Side-chain swaps in a minibinder against a Pvc16 N-terminal domain-containing protein

The target is a Pvc16 N-terminal domain-containing protein from Actinomycetes, possibly a single domain of it: MSNALAIATVTQALAMQIERNLPPEIDFAVNVQTRRPHTEPPSEPSVTVFCYQVTPNAALRNADLPVRASDGTPIGRSAAALDLQYLISAYGEENELVGQRLIGSIVRTLHEQPLLPADVIEEAVRQPYLNGSDLAATPQRVRFSPTAMDIEETSKLWGMFHQTPYVLSAVYQASLVLIEGRETPPRRPPVREPSIRVTVRD

The starting binder has 76 residues: DNILKEFLELSDKEREKEFERRVEEAQSQKEFERYVILNFIAYVTKRLVKSLGGPKWVTVEYELFGEKHTVDALVQ

The site is built from target strands and loops. The binder's second and third helices meet target residues Pro139 to Ser145, and the third helix continues past target Leu176 toward Leu65 and Val67. The binder's first strand pairs with the target backbone from Ser195 to Arg201.

All structures and outcomes here come from computation, not from experiment. Each mutant is made from, and compared with, the best binder so far, called the parent sequence.

The first mutant changes glutamate 33 to glutamine in the third helix. Glu33 hydrogen-bonds to target Asn57, rests on target Leu176 and lies near the negatively charged target Asp83. Following this swap, the complex is predicted to be more stable. Gln33 keeps the hydrogen bond and packs against target Ser175 and Leu176, although binder Gln29 loses its bond to that serine. The neutral amide probably removes a repulsion while preserving reach. This mutant becomes the parent sequence.

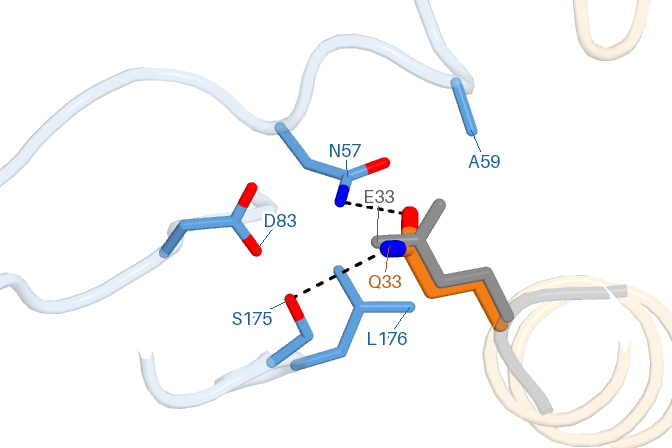
Glutamate 33 (gray) to glutamine (orange), with target Asn57, Ala59, Asp83, Ser175 and Leu176 in blue. In every panel, a dashed line is a polar contact in that particular model; the text follows the consensus of the predictions, so the two can differ.

One turn along, the next swap is valine 36 to glutamine. Val36 lies against target Leu176. On this prediction, the swap would make binding stronger. Gln36 touches target Gln140, Arg141 and Leu176 and hydrogen-bonds to the backbone of the latter two. Nearby, binder Asn39 gains a bond to the backbone of target Pro139. The longer, polar side chain appears to satisfy main-chain groups that valine cannot. Gln36 is carried forward.

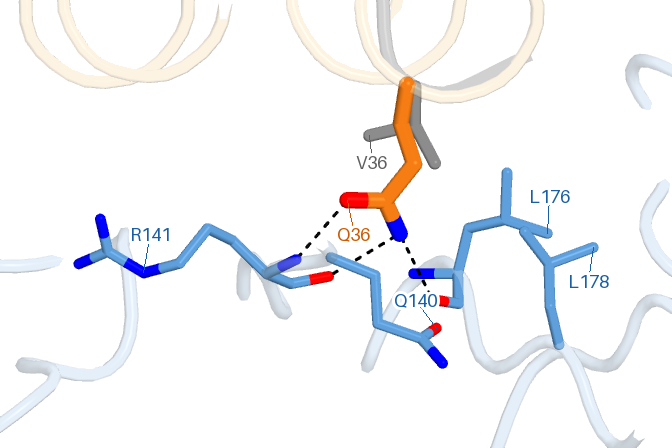
Valine 36 to glutamine, with target Gln140, Arg141, Leu176 and Leu178.

In the second helix, glutamate 16 to aspartate shortens a residue that touches target Pro139. With this swap, the modelled binder holds the target about as firmly. Asp16 scarcely reaches the proline, which suggests that the contact contributes little. The parent sequence is unchanged.

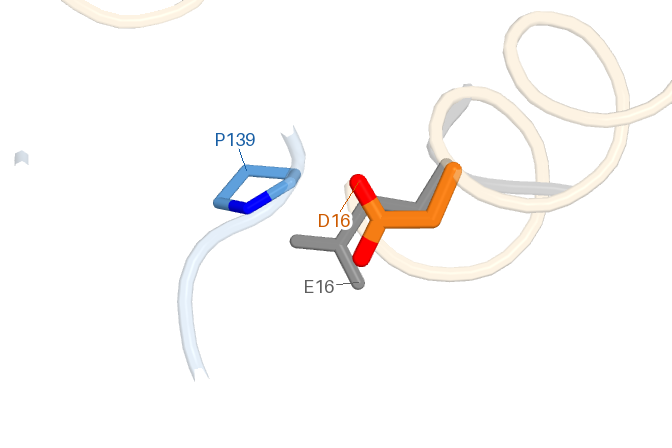
Glutamate 16 to aspartate, beside target Pro139.

The next mutant combines phenylalanine 19 to tyrosine, glutamine 29 to glutamate and glutamine 33 to threonine. Phe19, in the second helix, lies on target Gln140 and Arg141. In the third, Gln29 hydrogen-bonds to target Arg143 and Ser145, and Gln33 to target Asn57. Following these swaps, the computed complex is less stable. Tyr19 bonds to the backbone of target Arg141. Glu29 turns to target Gln173 and Ser175, bringing its charge near target Asp83, while Thr33 makes almost no contact. Repulsion and lost hydrogen bonds are plausible causes, but no single swap can be blamed. None is kept.

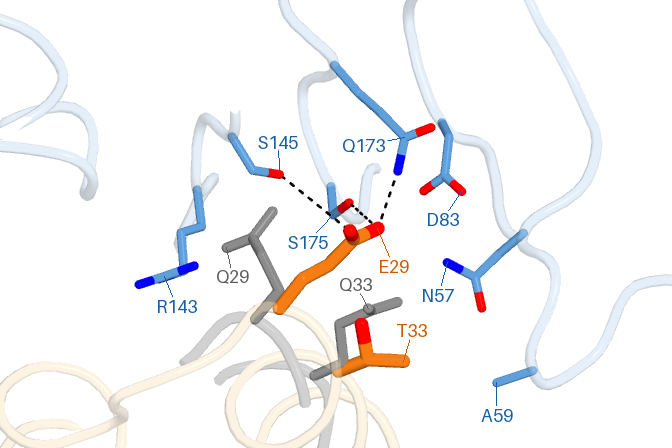
Glutamine 29 to glutamate and glutamine 33 to threonine, with target residues including Asn57, Asp83, Arg143 and Ser145.

Another mutant joins glutamate 24 to asparagine, glutamine 33 to valine and glutamine 36 to leucine. Glu24, in the second helix, touches target Leu115 and forms a salt bridge with target Arg141, and the glutamines make the hydrogen bonds already described. Together, the swaps are predicted to make binding much weaker. Asn24 loses the salt bridge, Val33 only grazes the target, and Leu36 packs against target Gln140, Leu176 and Val177 without bonding to the backbone. The combined loss of polar contacts probably accounts for the drop, in unknown shares. The parent sequence stands.

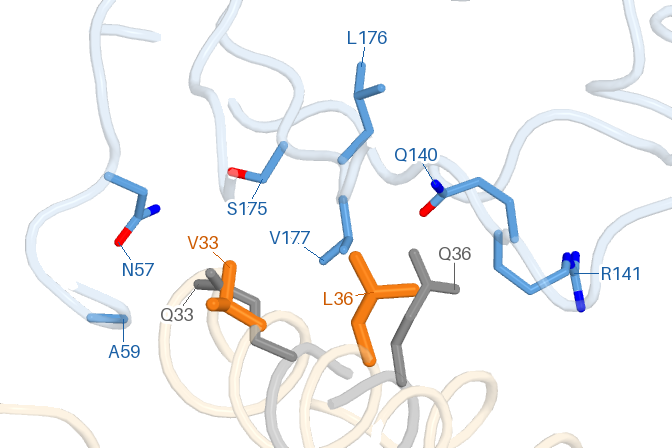
Glutamine 36 to leucine and glutamine 33 to valine, with target residues including Asn57, Gln140, Arg141 and Leu176.

Asparagine 39 to leucine alters the third-helix residue that bonds to the backbone of target Pro139. With this swap, the binder is expected to grip the target about as firmly. Leu39 rests against the proline instead, perhaps trading one modest contact for another. The swap is not retained.

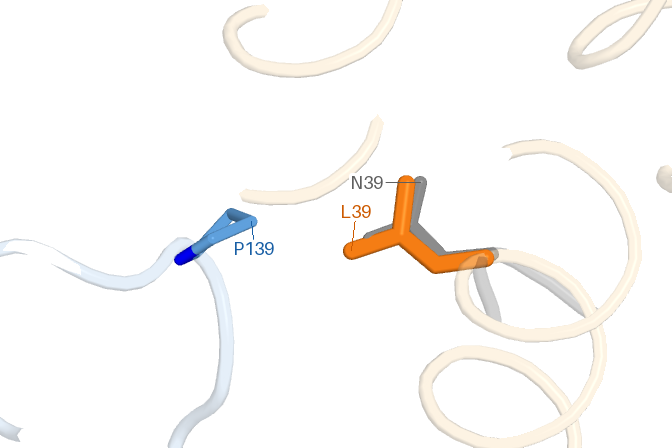
Asparagine 39 to leucine, beside target Pro139.

At the adjacent position, phenylalanine 40 to alanine removes a ring that lies among target Met1, Leu65, Val67 and Leu178. Following the swap, the predicted complex is about equally stable. Ala40 has little contact with this patch, while binder Leu48 gains a contact with target Val198. The contacts do not explain why losing the ring costs so little. The parent sequence keeps Phe40.

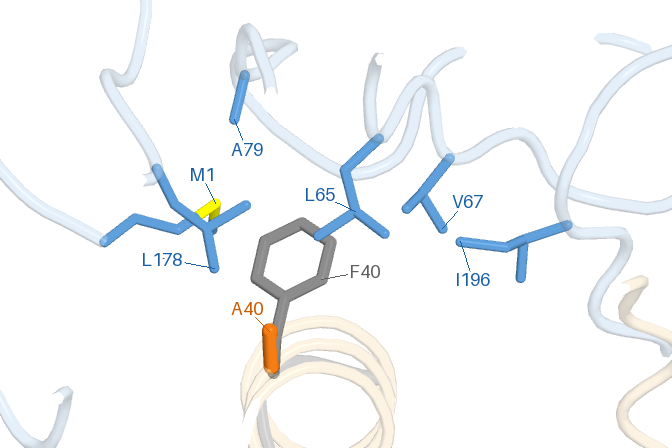
Phenylalanine 40 to alanine, with target Met1, Leu65, Val67, Ala79, Leu178 and Ile196.

The next mutant carries glutamate 24 to isoleucine, phenylalanine 40 to tyrosine and tyrosine 62 to tryptophan. Glu24 pairs with target Arg141, Phe40 covers the nonpolar patch, and Tyr62, in the first strand, touches target Ile196. On this prediction, the swaps would strengthen binding. Ile24 gives up the salt bridge but stays on target Leu115, and binder Val23 gains contact with target Arg141. Tyr40 keeps the old ring's partners and adds target Ala79 and Ile196, whereas Trp62 hardly meets the target. Broader packing may be the reason, though no swap is tested alone. All three enter the parent sequence.

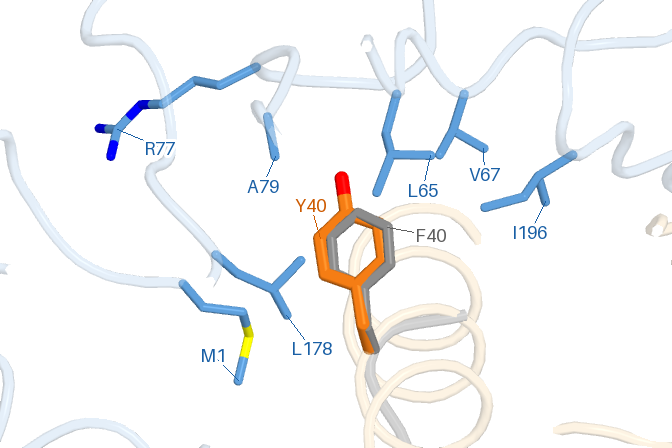
Phenylalanine 40 to tyrosine, with target residues including Leu65, Val67, Ala79, Leu178 and Ile196.

Phenylalanine 32 to arginine replaces a third-helix ring seated against target Leu115, Arg141, Val142 and Arg143. With this swap, the binder is predicted to hold the target far less firmly. Arg32 cannot be placed reliably, so its contacts are unknown. A charged group probably suits this seat poorly, and the flanking target arginines may also repel it. Phe32 stays.

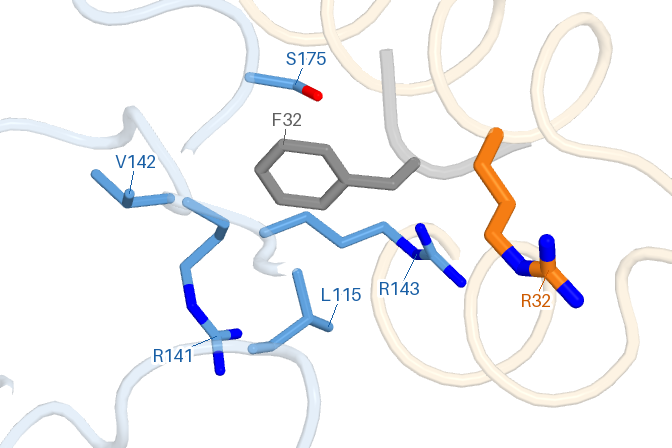
Phenylalanine 32 to arginine, with target Leu115, Arg141, Val142, Arg143 and Ser175.

In the first strand, leucine 64 to phenylalanine enlarges a residue touching target Ala59 and Leu60. Following this swap, the modelled complex is about as stable as before. Phe64 contacts only the alanine, so the extra bulk seems to find nothing further to fill. Leu64 is retained.

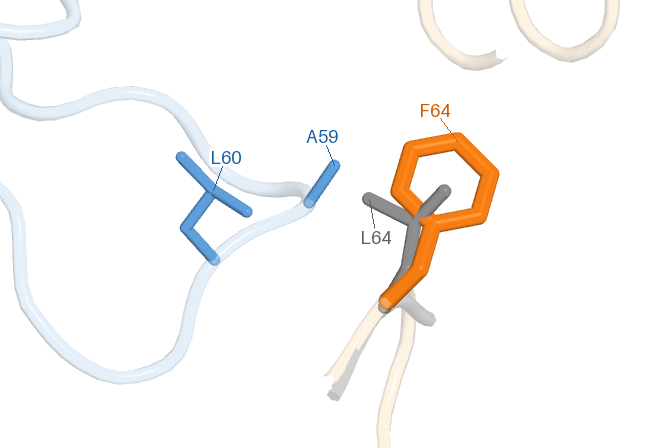
Leucine 64 to phenylalanine, with target Ala59 and Leu60.

Glutamate 9 to lysine reverses a charge in the first helix, where Glu9 has no lasting contact with the target. On this prediction, binding would be essentially no different. Lys9 finds no steady partner either, as expected for a position outside the interface. The parent sequence remains as it is.

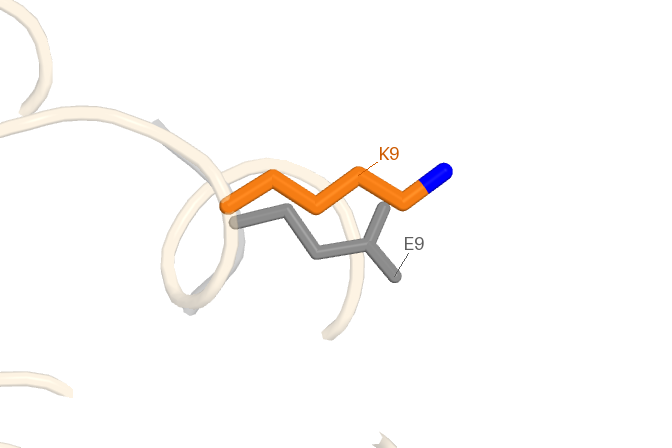
Glutamate 9 to lysine, with no target residue near enough to be drawn.

The next swap is asparagine 39 to isoleucine. In the present parent sequence, Asn39 only brushes target Pro139. With isoleucine, the computed hold on the target is about as firm. Ile39 packs against the proline, as leucine does, and again that packing appears to offer no net gain. Asn39 stays.

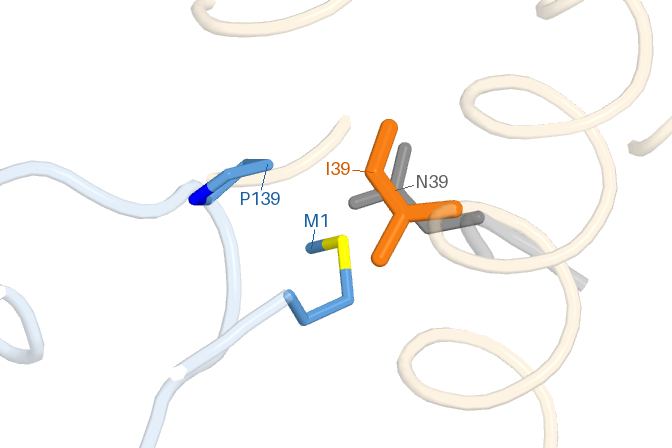
Asparagine 39 to isoleucine, with target Met1 and Pro139.

Farther along the third helix, arginine 47 to glutamine replaces the salt-bridge partner of target Glu180. Following the swap, predicted stability is about the same. Gln47 makes no persistent contact. The bridge may be exposed to water, where ion pairs often contribute little. The swap is not carried forward.

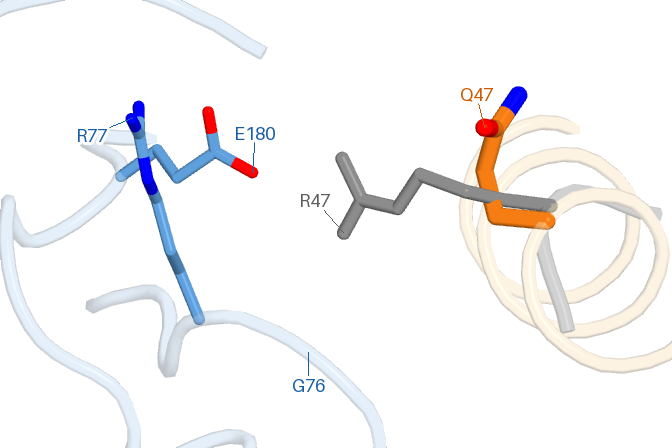
Arginine 47 to glutamine, with target Gly76, Arg77 and Glu180.

Phenylalanine 32 to glutamate puts an acid where the ring meets target Leu115 and Arg141 to Arg143. On this prediction, the swap would make binding far weaker. Glu32 forms a salt bridge with target Arg143 but loses the ring's other partners, and binder Phe19, Val23 and Ser28 also lose contacts along this stretch. Since both charges fare badly, the likely need is for a broad nonpolar surface, which can lie against the hydrocarbon stems of the arginines. The parent sequence keeps Phe32.

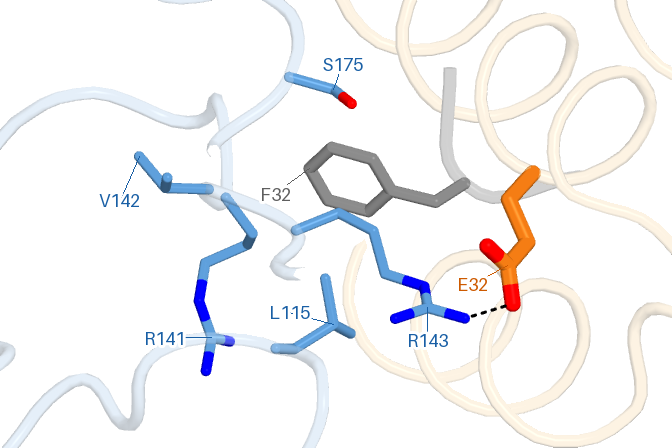
Phenylalanine 32 to glutamate, with target Leu115, Arg141, Val142, Arg143 and Ser175.

Glutamine 33 to serine shortens the residue that bonds to target Asn57 and rests on target Ser175 and Leu176. With this swap, the modelled binder holds the target less firmly. Ser33 barely reaches these partners, and neighbouring contacts shift. Neutrality alone therefore seems insufficient, and the length of glutamine probably matters too. The swap is set aside.

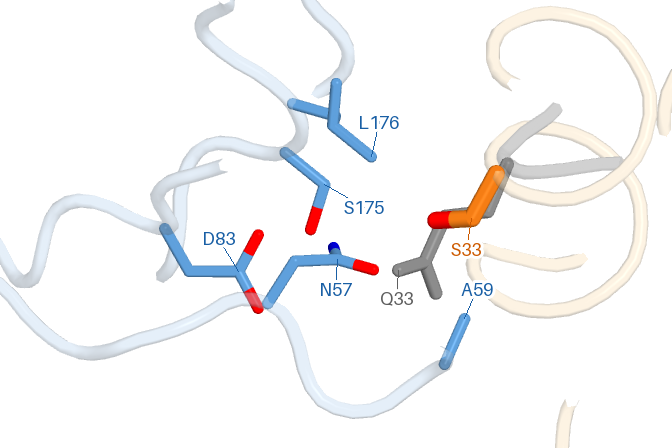
Glutamine 33 to serine, with target Asn57, Ala59, Asp83, Ser175 and Leu176.

The best design overall carries Ile24, Gln33, Gln36, Tyr40 and Trp62. It is predicted to bind far better than the starting binder, and its interface is modelled with confidence.

Its sequence is: DNILKEFLELSDKEREKEFERRVIEAQSQKEFQRYQILNYIAYVTKRLVKSLGGPKWVTVEWELFGEKHTVDALVQ

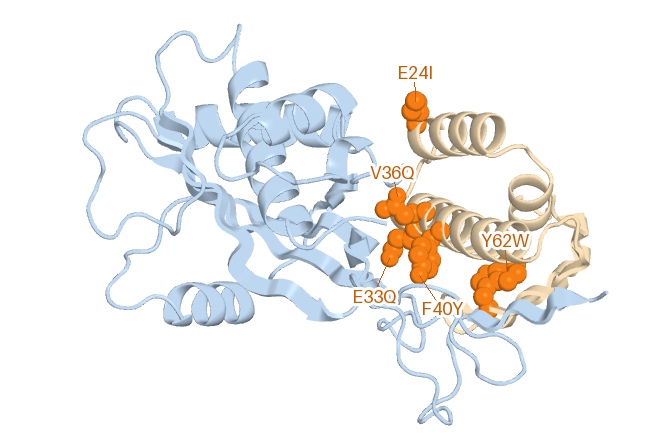
The whole final complex, with the target in pale blue, the binder in pale orange and the side chains that differ from the start as orange spheres.

Against this target, the predictions favor a helix with a large nonpolar side chain, here phenylalanine, at binder position 32, facing target Leu115 and Arg141 to Arg143. They favor long, neutral amides at position 33, to reach target Asn57, and at position 36, to bond to the backbone of target Arg141 and Leu176. Binder Gln29, Ile24, Tyr40 and Trp62 are supported only by combined swaps, and the strand pairing persists without a direct test. Binder positions 9, 16, 39, 47 and 64 tolerate the swaps tried, and position 40 accepts even alanine. The predictions argue against either charge at position 32, short side chains at position 33, acids near target Asp83, and trading the central hydrogen bonds for nonpolar contact alone.